Reading substitutions in an antibody against a Streptomyces STAS domain protein

The starting design is an antibody Fv, modelled with its loops resting on strands and neighbouring loops of a STAS domain-containing protein from Streptomyces. Nothing here is tested at the bench: the structures and all effects on binding are computed.

The target, possibly one domain of the full protein: MTTPLTLTPGRRPDGTMLLTAVGEIDMTNTEALADALDTTSGPIVLDLTGVAYLDSAGLNVLFTRADRVELVATPLLAPVLTISGLADLTTVHGL

The starting design, numbered sequentially along each chain: VH: QVQLVQSGAEVKKPGASVKVSCKASGYTFTYYYMEWVRQAPRQGLEWMGEIKPEDGDTRLNQKFKDRVTMTRDTSTSTVYMELSSLRSEDTAVYYCARNTLVTRFAYWGQGTLVTVSS VL: DIVMTQTPLSLSVTPGQPASISCRSSQSLIDEQGRNDLYWYLHKPGQPPQLLIYEGSNRASGVPDRFSGSGSGTDFTLKISRVEAEDVGVYYCMQALEYPLTFGGGTKVEIK

Modelled complex:
């Protein structure tokens, strides 16, 4: 059974690649997240403001791409993003 | 950690040119625009322009477009700003600044004082 | 060019008291996605400027929560709930909606 996650590609007004995520991220859907992020090899913003849950499997997808992925989040995810050390490797906006 | 280290202070005569460097480290140089901002004594901040390090494309403040040139060297992760036909009102501290993908002028160099005097 | 007007030009504040800085733009700063392209920076003596607020109301990473931004469209406010000695400097608003990017004239904050 796959946890519901909607991934919507787009662009920010300045042309920067954007991926918007809504739902929960866990091991059942991290392949989909990785595939969506890997549609481009360059810098991309991942908008997590609609994400209620992010586990270690999701964090690993982001760790391995930290050099090119910046995150937009809410305080809801702040503990997991800061304690994991991901916020030290890339810019996390919205905290 | 992102670092922007600029070249040292310069003293120039009116009519000369100055070229300020900004060496970037701690990130993938080609992913982020580099901006140039200056501040004259007792004045506010003034945007001069930006360069895309990947291809060298620039957008320049039209106030300076005939006098400013922005270039980069990807092999040394360095951007350059050259201002020609210097005047006394060009005396200022010149900053490079890097954006993030969401915000502007998030990381700043230490500044380079350029003094134009006869 | 978009003109950015800041008031007051300077502010003298007793430590621990609130401070409020106003920024007005000559046209709306709301982009096509409904975001306000308005930034706040602090330029402390002897340091480069630092980003405080982006998109009108969001604090940048590492910025203390005593700083808050509010407003929309053409009228924006930066508030410091309790001014501390390290908050001394010149505060600038900046618009990023249209080129050239333009700054307000600055508001100097001093301790009384």
């Amino acid at each position: 059974m796959t946890t519901p996650l909607t991934l919507t590609p787009g662009r920010r007004p300045d042309g920067t690649m954007l991926l918007t995520a809504v739902g929960e991220i866990d091991m059942t859907n991290t392949e989909a997240l990785a595939d969506a992020l890997d549609t481009t090899s360059g810098p991309i913003v991942l908008d997590l403001t609609g994400v209620a849950y992010l586990d270690s499997a999701g964090l690993n997808v982001l760790f391995t791409r930290a050099d090119r992925v910046e995150l937009v989040a809410t305080p809801l995810l702040a503990p997991v993003l800061t304690i994991s050390g991901l916020a030290d490797l890339t810019t996390v906006h919205g905290l | 950690q992102v670092q922007l280290v600029q070249s040292g202070a310069e003293v120039k005569k009116p009519g000369a040119s100055v070229k300020v460097s900004c060496k970037a480290s701690g990130y993938t140089f080609t992913y982020y625009y580099m901006e140039w901002v200056r501040q004259a004594p007792r004045q506010g901040l003034e945007w001069m322009g930006e360069i895309k390090p990947e291809d060298g494309d620039t957008r320049l403040n039209q106030k300076f477009k005939d006098r400013v040139t922005m270039t980069r060297d990807t092999s040394t992760s360095t951007v350059y700003m050259e201002l020609s036909s210097l005047r006394s009102e060009d005396t200022a501290v010149y900053y490079c600044a890097r954006n993030t993908l969401v915000t502007r002028f998030a990381y700043w160099g230490q500044g380079t004082l350029v003094t134009v005097s006869s | 060019d978009i003109v950015m007007t800041q008031t007051p030009l300077s502010l003298s504040v007793t430590p621990g008291q609130p401070a409020s800085i106003s920024c007005r733009s000559s046209q709306s700063l709301i982009d096509e996605q409904g975001r306000n392209d308005l930034y706040w920076y602090l330029h402390k003596p002897g340091q480069p400027p630092q980003l405080l607020i982006y998109e009108g109301s969001n604090r940048a990473s590492g910025v203390p929560d005593r700083f808050s931004g509010s407003g929309s469209g053409t009228d924006f406010t930066l508030k410091i709930s309790r001014v501390e000695a390290e908050d001394v400097g010149v505060y600038y608003c900046m618009q990023a909606l249209e080129y050239p990017l333009t700054f307000g004239g600055g508001t100097k904050v001093e301790i009384k």

In CDR-H3, heavy-chain Leu101 nestles among the target's Thr16, Pro43, Ile44, Val45 and Glu70, flanked by heavy-chain Thr100 and Val102, which both meet target His93. In CDR-H1, heavy-chain Tyr31 lies against target Pro43 and Arg68, and heavy-chain Tyr32 hydrogen-bonds to target Glu70. Light-chain Gln33 rests on target Pro13, and light-chain Tyr54 hydrogen-bonds to the backbone of target Gly94. Light-chain Glu55 forms a salt bridge with target Arg12, which also lies near the like charge of light-chain Arg35.

Problem: Round 1 makes the substitution heavy-chain Thr28→Ile in CDR-H1. What follows from trading a hydroxyl for more hydrocarbon?

Solution: The variant is predicted to bind far worse. The threonine only grazes target Asp67, yet with isoleucine the antibody cannot be placed reliably. So faint a contact does not explain the loss.

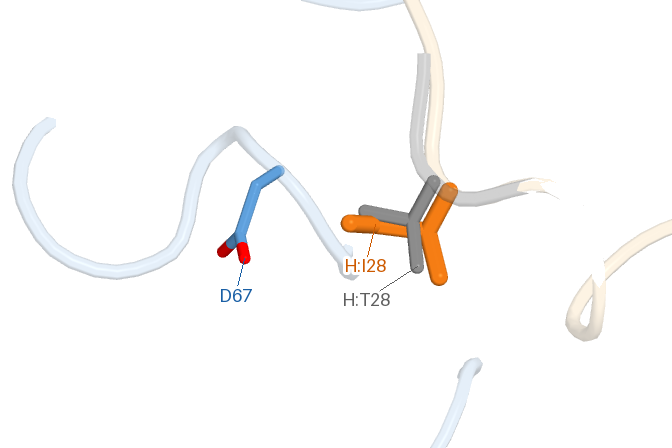
Heavy-chain Thr28→Ile near target Asp67, overlaid on the earlier pose, with the old side chain gray, the new one orange and the target blue. Only one of the repeated predictions is pictured each time, with dashes for its possible hydrogen bonds; a bond that most other predictions lack is treated as absent in the text.

Problem: Round 2 tries heavy-chain Tyr31→Met / light-chain Tyr54→Ser. How does the design fare without these rings?

Solution: The predicted effect is strongly negative. Heavy-chain Tyr31 covers target Pro43 and Arg68, while light-chain Tyr54, a framework residue, reaches target Gly94. The variant has no dependable binding geometry, perhaps because methionine lacks a flat face and serine is too short for the same hydrogen bond.

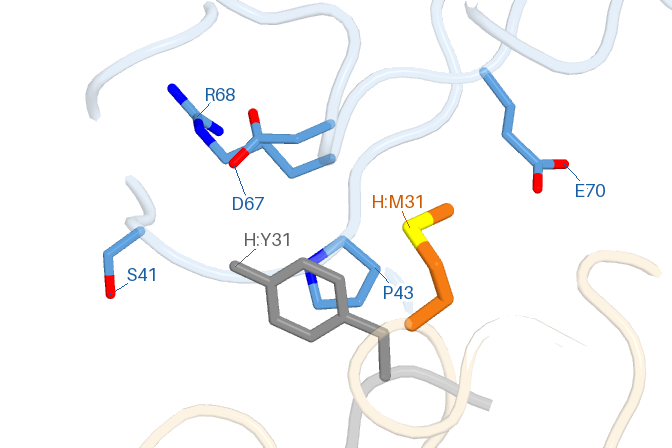
Heavy-chain Tyr31→Met with target Pro43, Asp67 and Arg68.

Problem: What happens in round 3, with heavy-chain Thr100→Ile / Leu101→Thr in CDR-H3?

Solution: The pair is computed to be highly unfavorable. The original threonine touches target His93 and the leucine fills the patch around target Ile44 and Val45, but their replacements find no clear placement. A short, polar residue probably leaves that patch underfilled, though either substitution could be responsible.

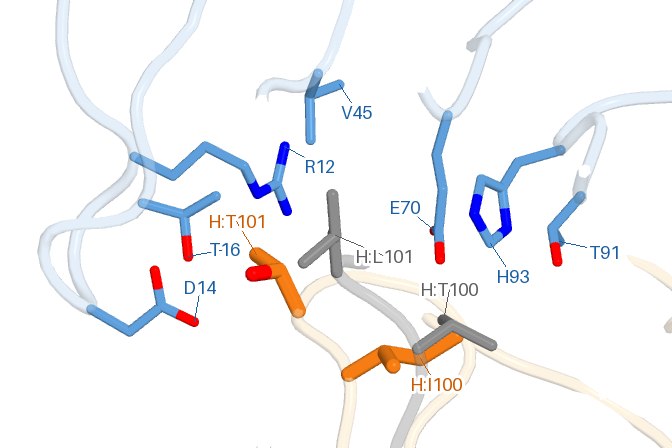
Heavy-chain Thr100→Ile / Leu101→Thr on the earlier pose, with target Thr16, Val45, Glu70 and His93.

Problem: Round 4 brings light-chain Ile30→Leu / Ala96→Ser, in CDR-L1 and CDR-L3. What do a shifted branch and an added hydroxyl do?

Solution: Together they are predicted to be beneficial, and both are carried forward. Neither position holds a lasting contact with the target, before or after. An indirect effect on loop shape is possible, but the contacts offer no explanation.

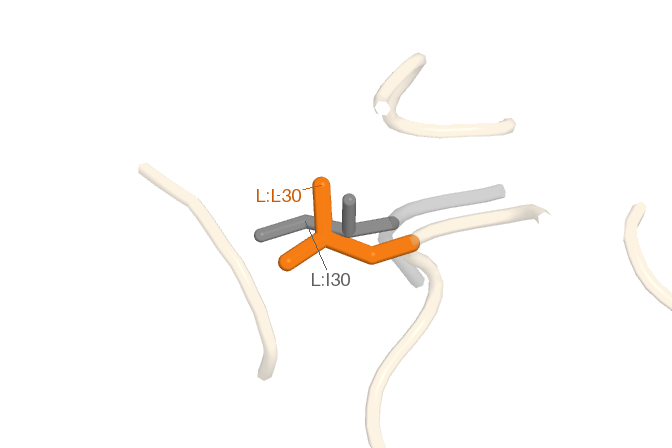
Light-chain Ile30→Leu, with no target residue close enough to draw.

Problem: Round 5 makes heavy-chain Leu101→Asp / light-chain Glu55→Asp. How does this compare with the best design so far?

Solution: It is predicted to bind much worse, and its position on the target is uncertain. Aspartate would put a charge where heavy-chain Leu101 meets a largely nonpolar patch and the acidic target Glu70. In CDR-L2, the shorter acid may struggle to keep the salt bridge to target Arg12.

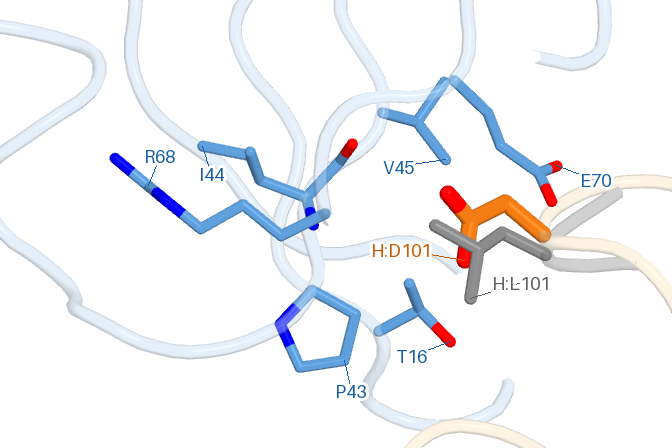
Heavy-chain Leu101→Asp on the earlier pose, with target Pro43, Ile44, Val45 and Glu70.

Problem: In round 6, heavy-chain Tyr32→Leu / Thr100→Ser makes both side chains smaller. What is the effect?

Solution: This is predicted to be severely deleterious, and no trustworthy arrangement emerges. Leucine cannot supply the tyrosine's hydrogen bond to target Glu70, and serine offers less surface than threonine to target His93. Either loss might matter.

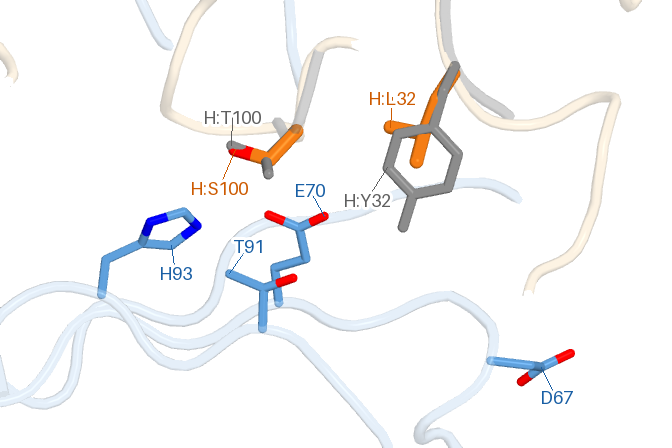
Heavy-chain Tyr32→Leu / Thr100→Ser with target Asp67, Glu70, Thr91 and His93.

Problem: Round 7 tries heavy-chain Thr103→Ile alone. How does a more hydrophobic CDR-H3 fare?

Solution: The substitution is computed to be very unfavorable. The threonine merely brushes target His93, and the variant has no settled position. The loop may depend on a small or polar residue here, but the contacts leave the cause open.

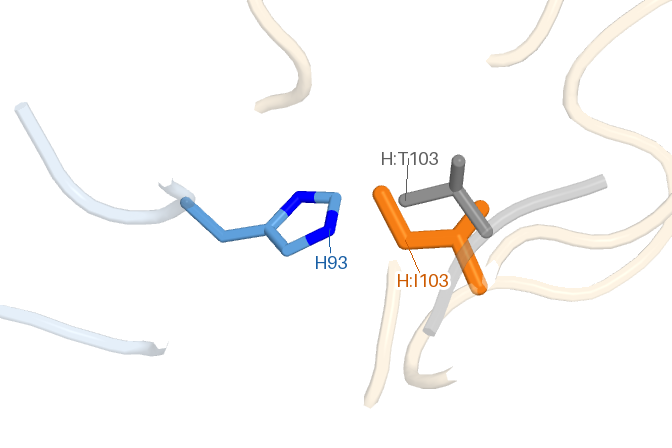
Heavy-chain Thr103→Ile beside target His93.

Problem: Round 8 pairs heavy-chain Tyr32→Phe / light-chain Asp31→Tyr. What comes of removing a hydroxyl from CDR-H1 and adding a ring to CDR-L1?

Solution: The predicted effect is large and negative, with no reliable docking. Phenylalanine keeps the ring but lacks the group that bonds to target Glu70. Light-chain Asp31 only skims target Pro13, and a tyrosine there might crowd its surroundings, so the hydroxyl cannot take the blame alone.

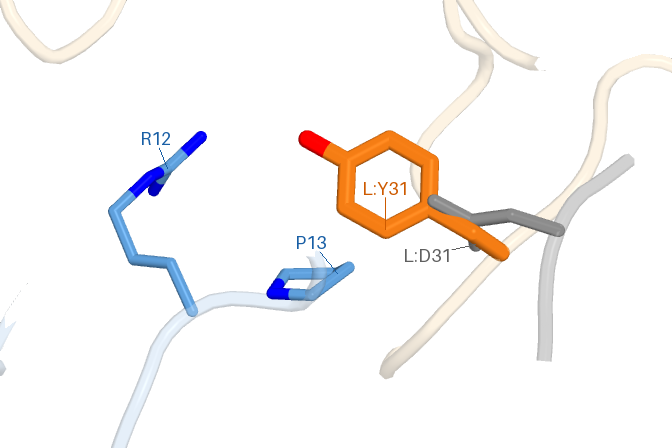
Light-chain Asp31→Tyr on the earlier pose, with target Arg12 and Pro13.

Problem: What if two polar side chains turn nonpolar, as in round 9's heavy-chain Thr100→Val / light-chain Glu55→Leu?

Solution: The design is predicted to bind far worse, and its placement is unresolved. Valine resembles threonine in shape and might still meet target His93, but leucine cannot replace the salt bridge to target Arg12. Losing that charge is a plausible cause, though it is not tested separately.

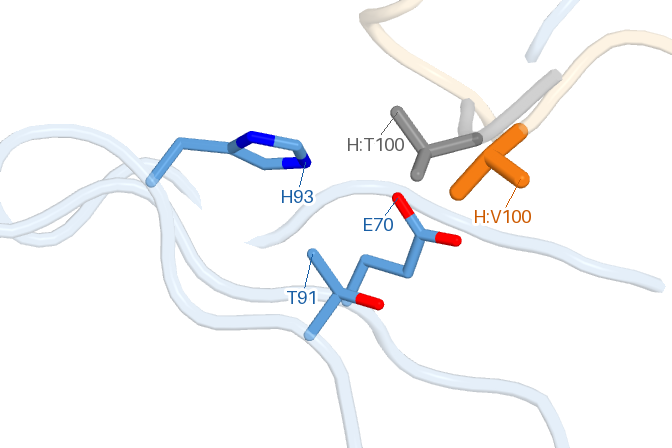
Heavy-chain Thr100→Val with target Glu70, Thr91 and His93.

Problem: Round 10 makes heavy-chain Arg98→Tyr at the base of CDR-H3. How does a ring compare with a positive charge?

Solution: Tyrosine is predicted to be strongly deleterious. In the best design so far, the arginine forms a salt bridge with target Glu70. The variant cannot be positioned with confidence, which suggests that this charge pairing helps anchor the antibody.

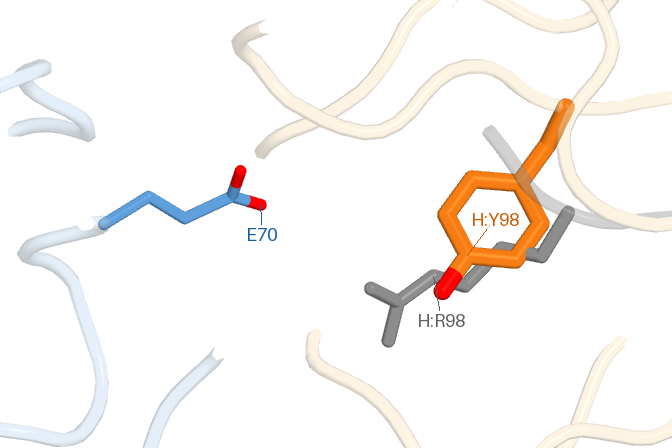
Heavy-chain Arg98→Tyr beside target Glu70.

Problem: Round 11 tries heavy-chain Leu101→Asn. What does a polar residue of similar size do?

Solution: It is computed to be highly unfavorable. Leucine fits against target Thr16, Pro43, Ile44 and Val45, whereas asparagine yields no dependable fit. The backbone hydrogen bond to target Glu70 remains possible in principle, so this lone substitution points to a need for a hydrophobic side chain.

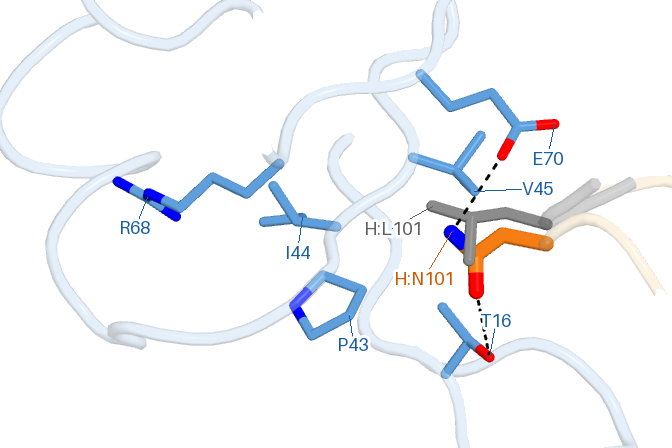
Heavy-chain Leu101→Asn with target Thr16, Pro43, Ile44, Val45 and Glu70.

Problem: How does round 12 turn out, with heavy-chain Tyr32→His / Leu101→Glu?

Solution: The predicted effect is sharply negative, and the binding geometry is unclear. Histidine may not reach target Glu70 as tyrosine does. Glutamate would bring a like charge near that same acid and replace the leucine's nonpolar contacts with a group that is costly to bury.

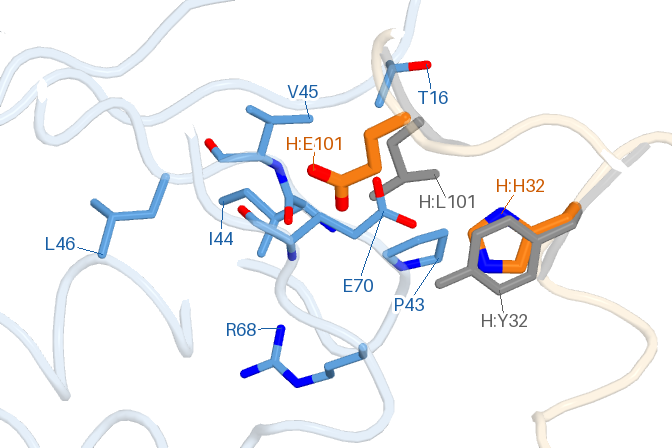
Heavy-chain Tyr32→His / Leu101→Glu on the earlier pose, with target Ile44, Val45, Arg68 and Glu70.

Problem: Round 13 makes heavy-chain Tyr31→Asp. How does an acid suit this part of CDR-H1?

Solution: The variant is predicted to bind much worse. Tyrosine spreads over target Pro43, Asp67 and Arg68, while aspartate gives no reliable placement. An acid might pair with the arginine, but the lost ring surface probably matters more, and target Asp67 could repel it.

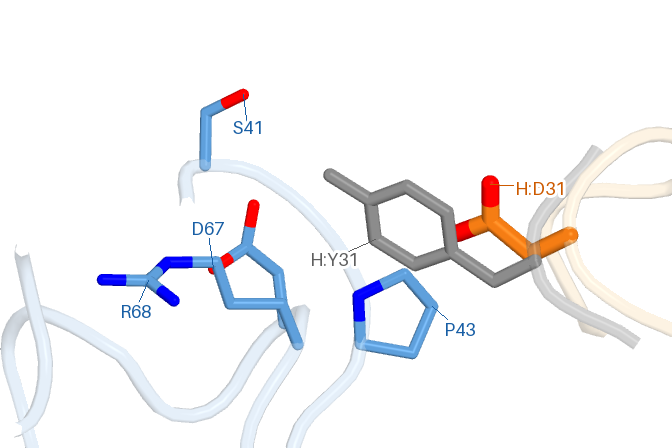
Heavy-chain Tyr31→Asp with target Ser41, Pro43, Asp67 and Arg68.

Problem: Round 14 tries light-chain Asp37→Asn in CDR-L1. What happens when the shape stays and the charge goes?

Solution: The substitution is computed to be favorable and joins the best design so far. Neither residue touches the target consistently, so direct contacts do not account for the gain. Removing the charge may help the nearby loops settle.

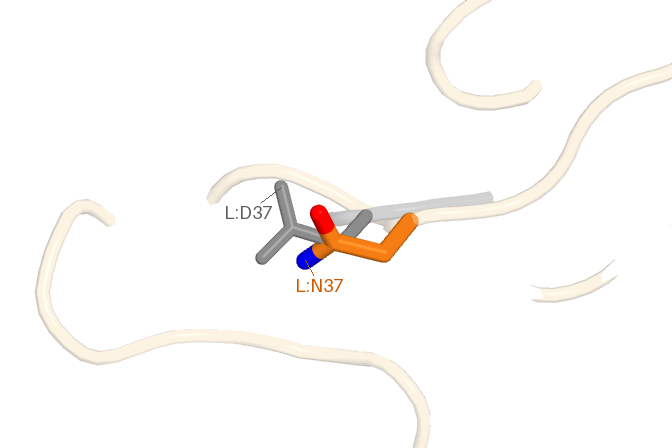
Light-chain Asp37→Asn, with no target residue near enough to show.

Problem: Round 15 combines heavy-chain Asp57→Glu / Ala106→Gly. What do a longer acid in CDR-H2 and one less methyl in CDR-H3 do?

Solution: They are predicted to be very deleterious. Neither original residue has a persistent target contact, yet the variant lacks a clear bound position. Glycine might loosen CDR-H3, but the contacts reveal no cause.

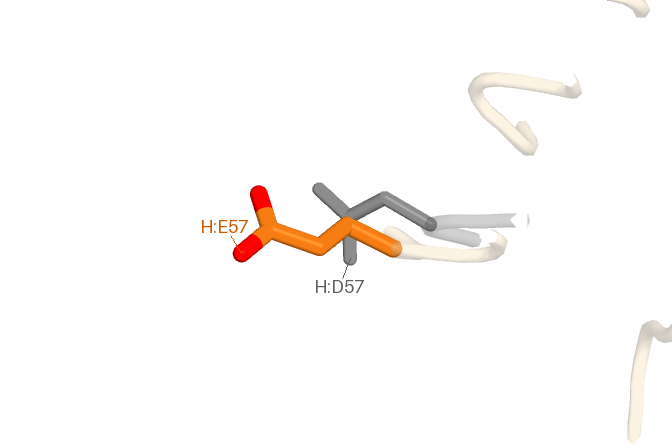
Heavy-chain Asp57→Glu, with no target residue within drawing distance.

Problem: Round 16 makes heavy-chain Thr28→Ile / Met34→Ile. How do two isoleucines in CDR-H1 fare?

Solution: The design is predicted to bind better, and both are kept. Heavy-chain Ile28 rests against target Asp67, which threonine only grazes, while heavy-chain position 34 has no steady target contact with either residue. Since Thr28→Ile alone is computed to be very unfavorable in round 1, its effect seems to depend on context. Heavy-chain Ile34 or the light-chain substitutions gained since then may make the difference.

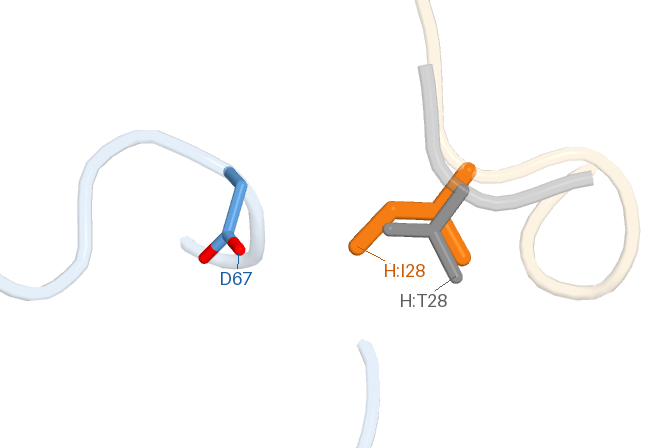
Heavy-chain Thr28→Ile beside target Asp67.

Problem: In round 17, heavy-chain Tyr31→Ala leaves a methyl in place of the ring. What is the result?

Solution: The predicted effect is strongly negative. The tyrosine now lies across target Gly42, Pro43 and Arg68, and with alanine no convincing complex forms in the model. Taken with the methionine and aspartate variants, this suggests that the site favors a broad aromatic face.

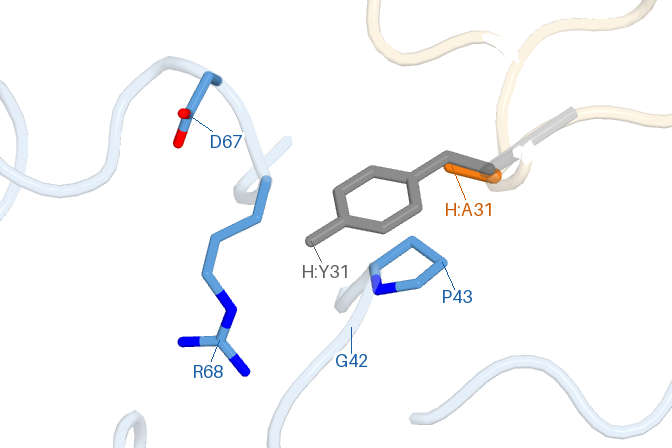
Heavy-chain Tyr31→Ala on the earlier pose, with target Gly42, Pro43, Asp67 and Arg68.

Problem: Round 18 tries heavy-chain Val102→Tyr / light-chain Tyr54→Leu. What happens when one chain gains a ring and the other gives one up?

Solution: The pair is computed to be highly unfavorable, leaving the placement in doubt. The valine sits among target Arg12, Val45 and His93, where tyrosine may be too bulky, and leucine cannot keep the hydrogen bond to target Gly94. The two effects cannot be separated.

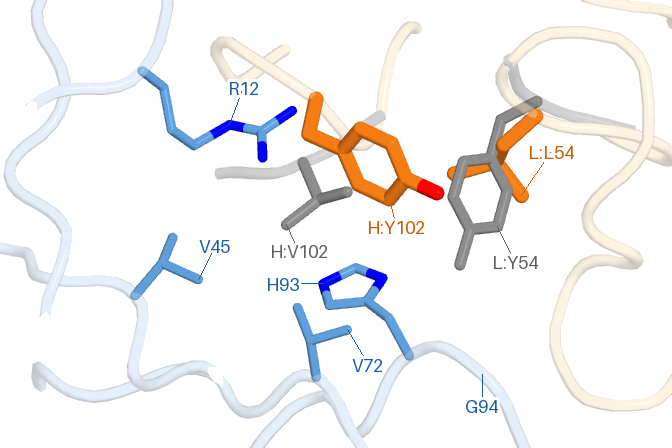
Heavy-chain Val102→Tyr / light-chain Tyr54→Leu on the earlier pose, with target Arg12, Val45, His93 and Gly94.

The best design overall comes from round 16 and carries heavy-chain Thr28→Ile / Met34→Ile and light-chain Ile30→Leu / Asp37→Asn / Ala96→Ser. It is predicted to bind far better than the start, and its interface is modelled with moderate confidence.

Its sequence: VH: QVQLVQSGAEVKKPGASVKVSCKASGYIFTYYYIEWVRQAPRQGLEWMGEIKPEDGDTRLNQKFKDRVTMTRDTSTSTVYMELSSLRSEDTAVYYCARNTLVTRFAYWGQGTLVTVSS VL: DIVMTQTPLSLSVTPGQPASISCRSSQSLLDEQGRNNLYWYLHKPGQPPQLLIYEGSNRASGVPDRFSGSGSGTDFTLKISRVEAEDVGVYYCMQSLEYPLTFGGGTKVEIK

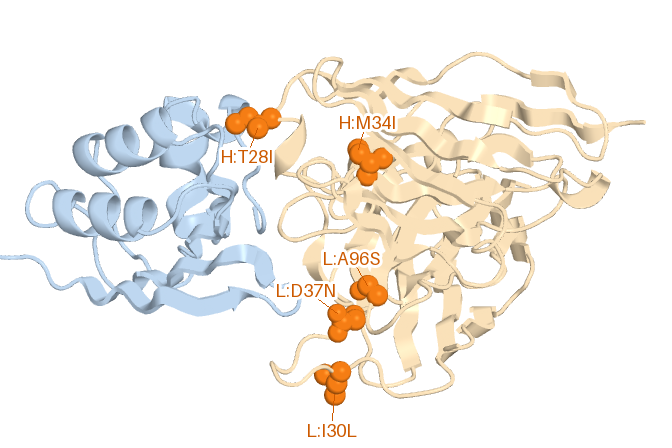
The whole final complex, with the target pale blue, the antibody pale orange and the side chains that differ from the start as orange spheres.

For this target, the predictions favor a hydrophobic centre, with leucine at heavy-chain 101 against target Pro43, Ile44 and Val45. Beside it they favor tyrosine at heavy-chain 31, covering target Pro43 and Arg68, and arginine at heavy-chain 98, pairing with target Glu70. Single substitutions support each of these choices, as well as keeping threonine at heavy-chain 103.

Paired substitutions give less direct support for compact heavy-chain Thr100 and Val102 beside target His93. The same holds for the polar links from heavy-chain Tyr32 to target Glu70, light-chain Tyr54 to target Gly94, and light-chain Glu55 to target Arg12.

The predictions argue against polar or acidic residues at heavy-chain 101, removing the contacting tyrosines, and giving up the salt bridges. They favor preserving that core while making modest substitutions at its edge or away from the target, each judged in context, since even conservative changes there can be predicted to bind far worse.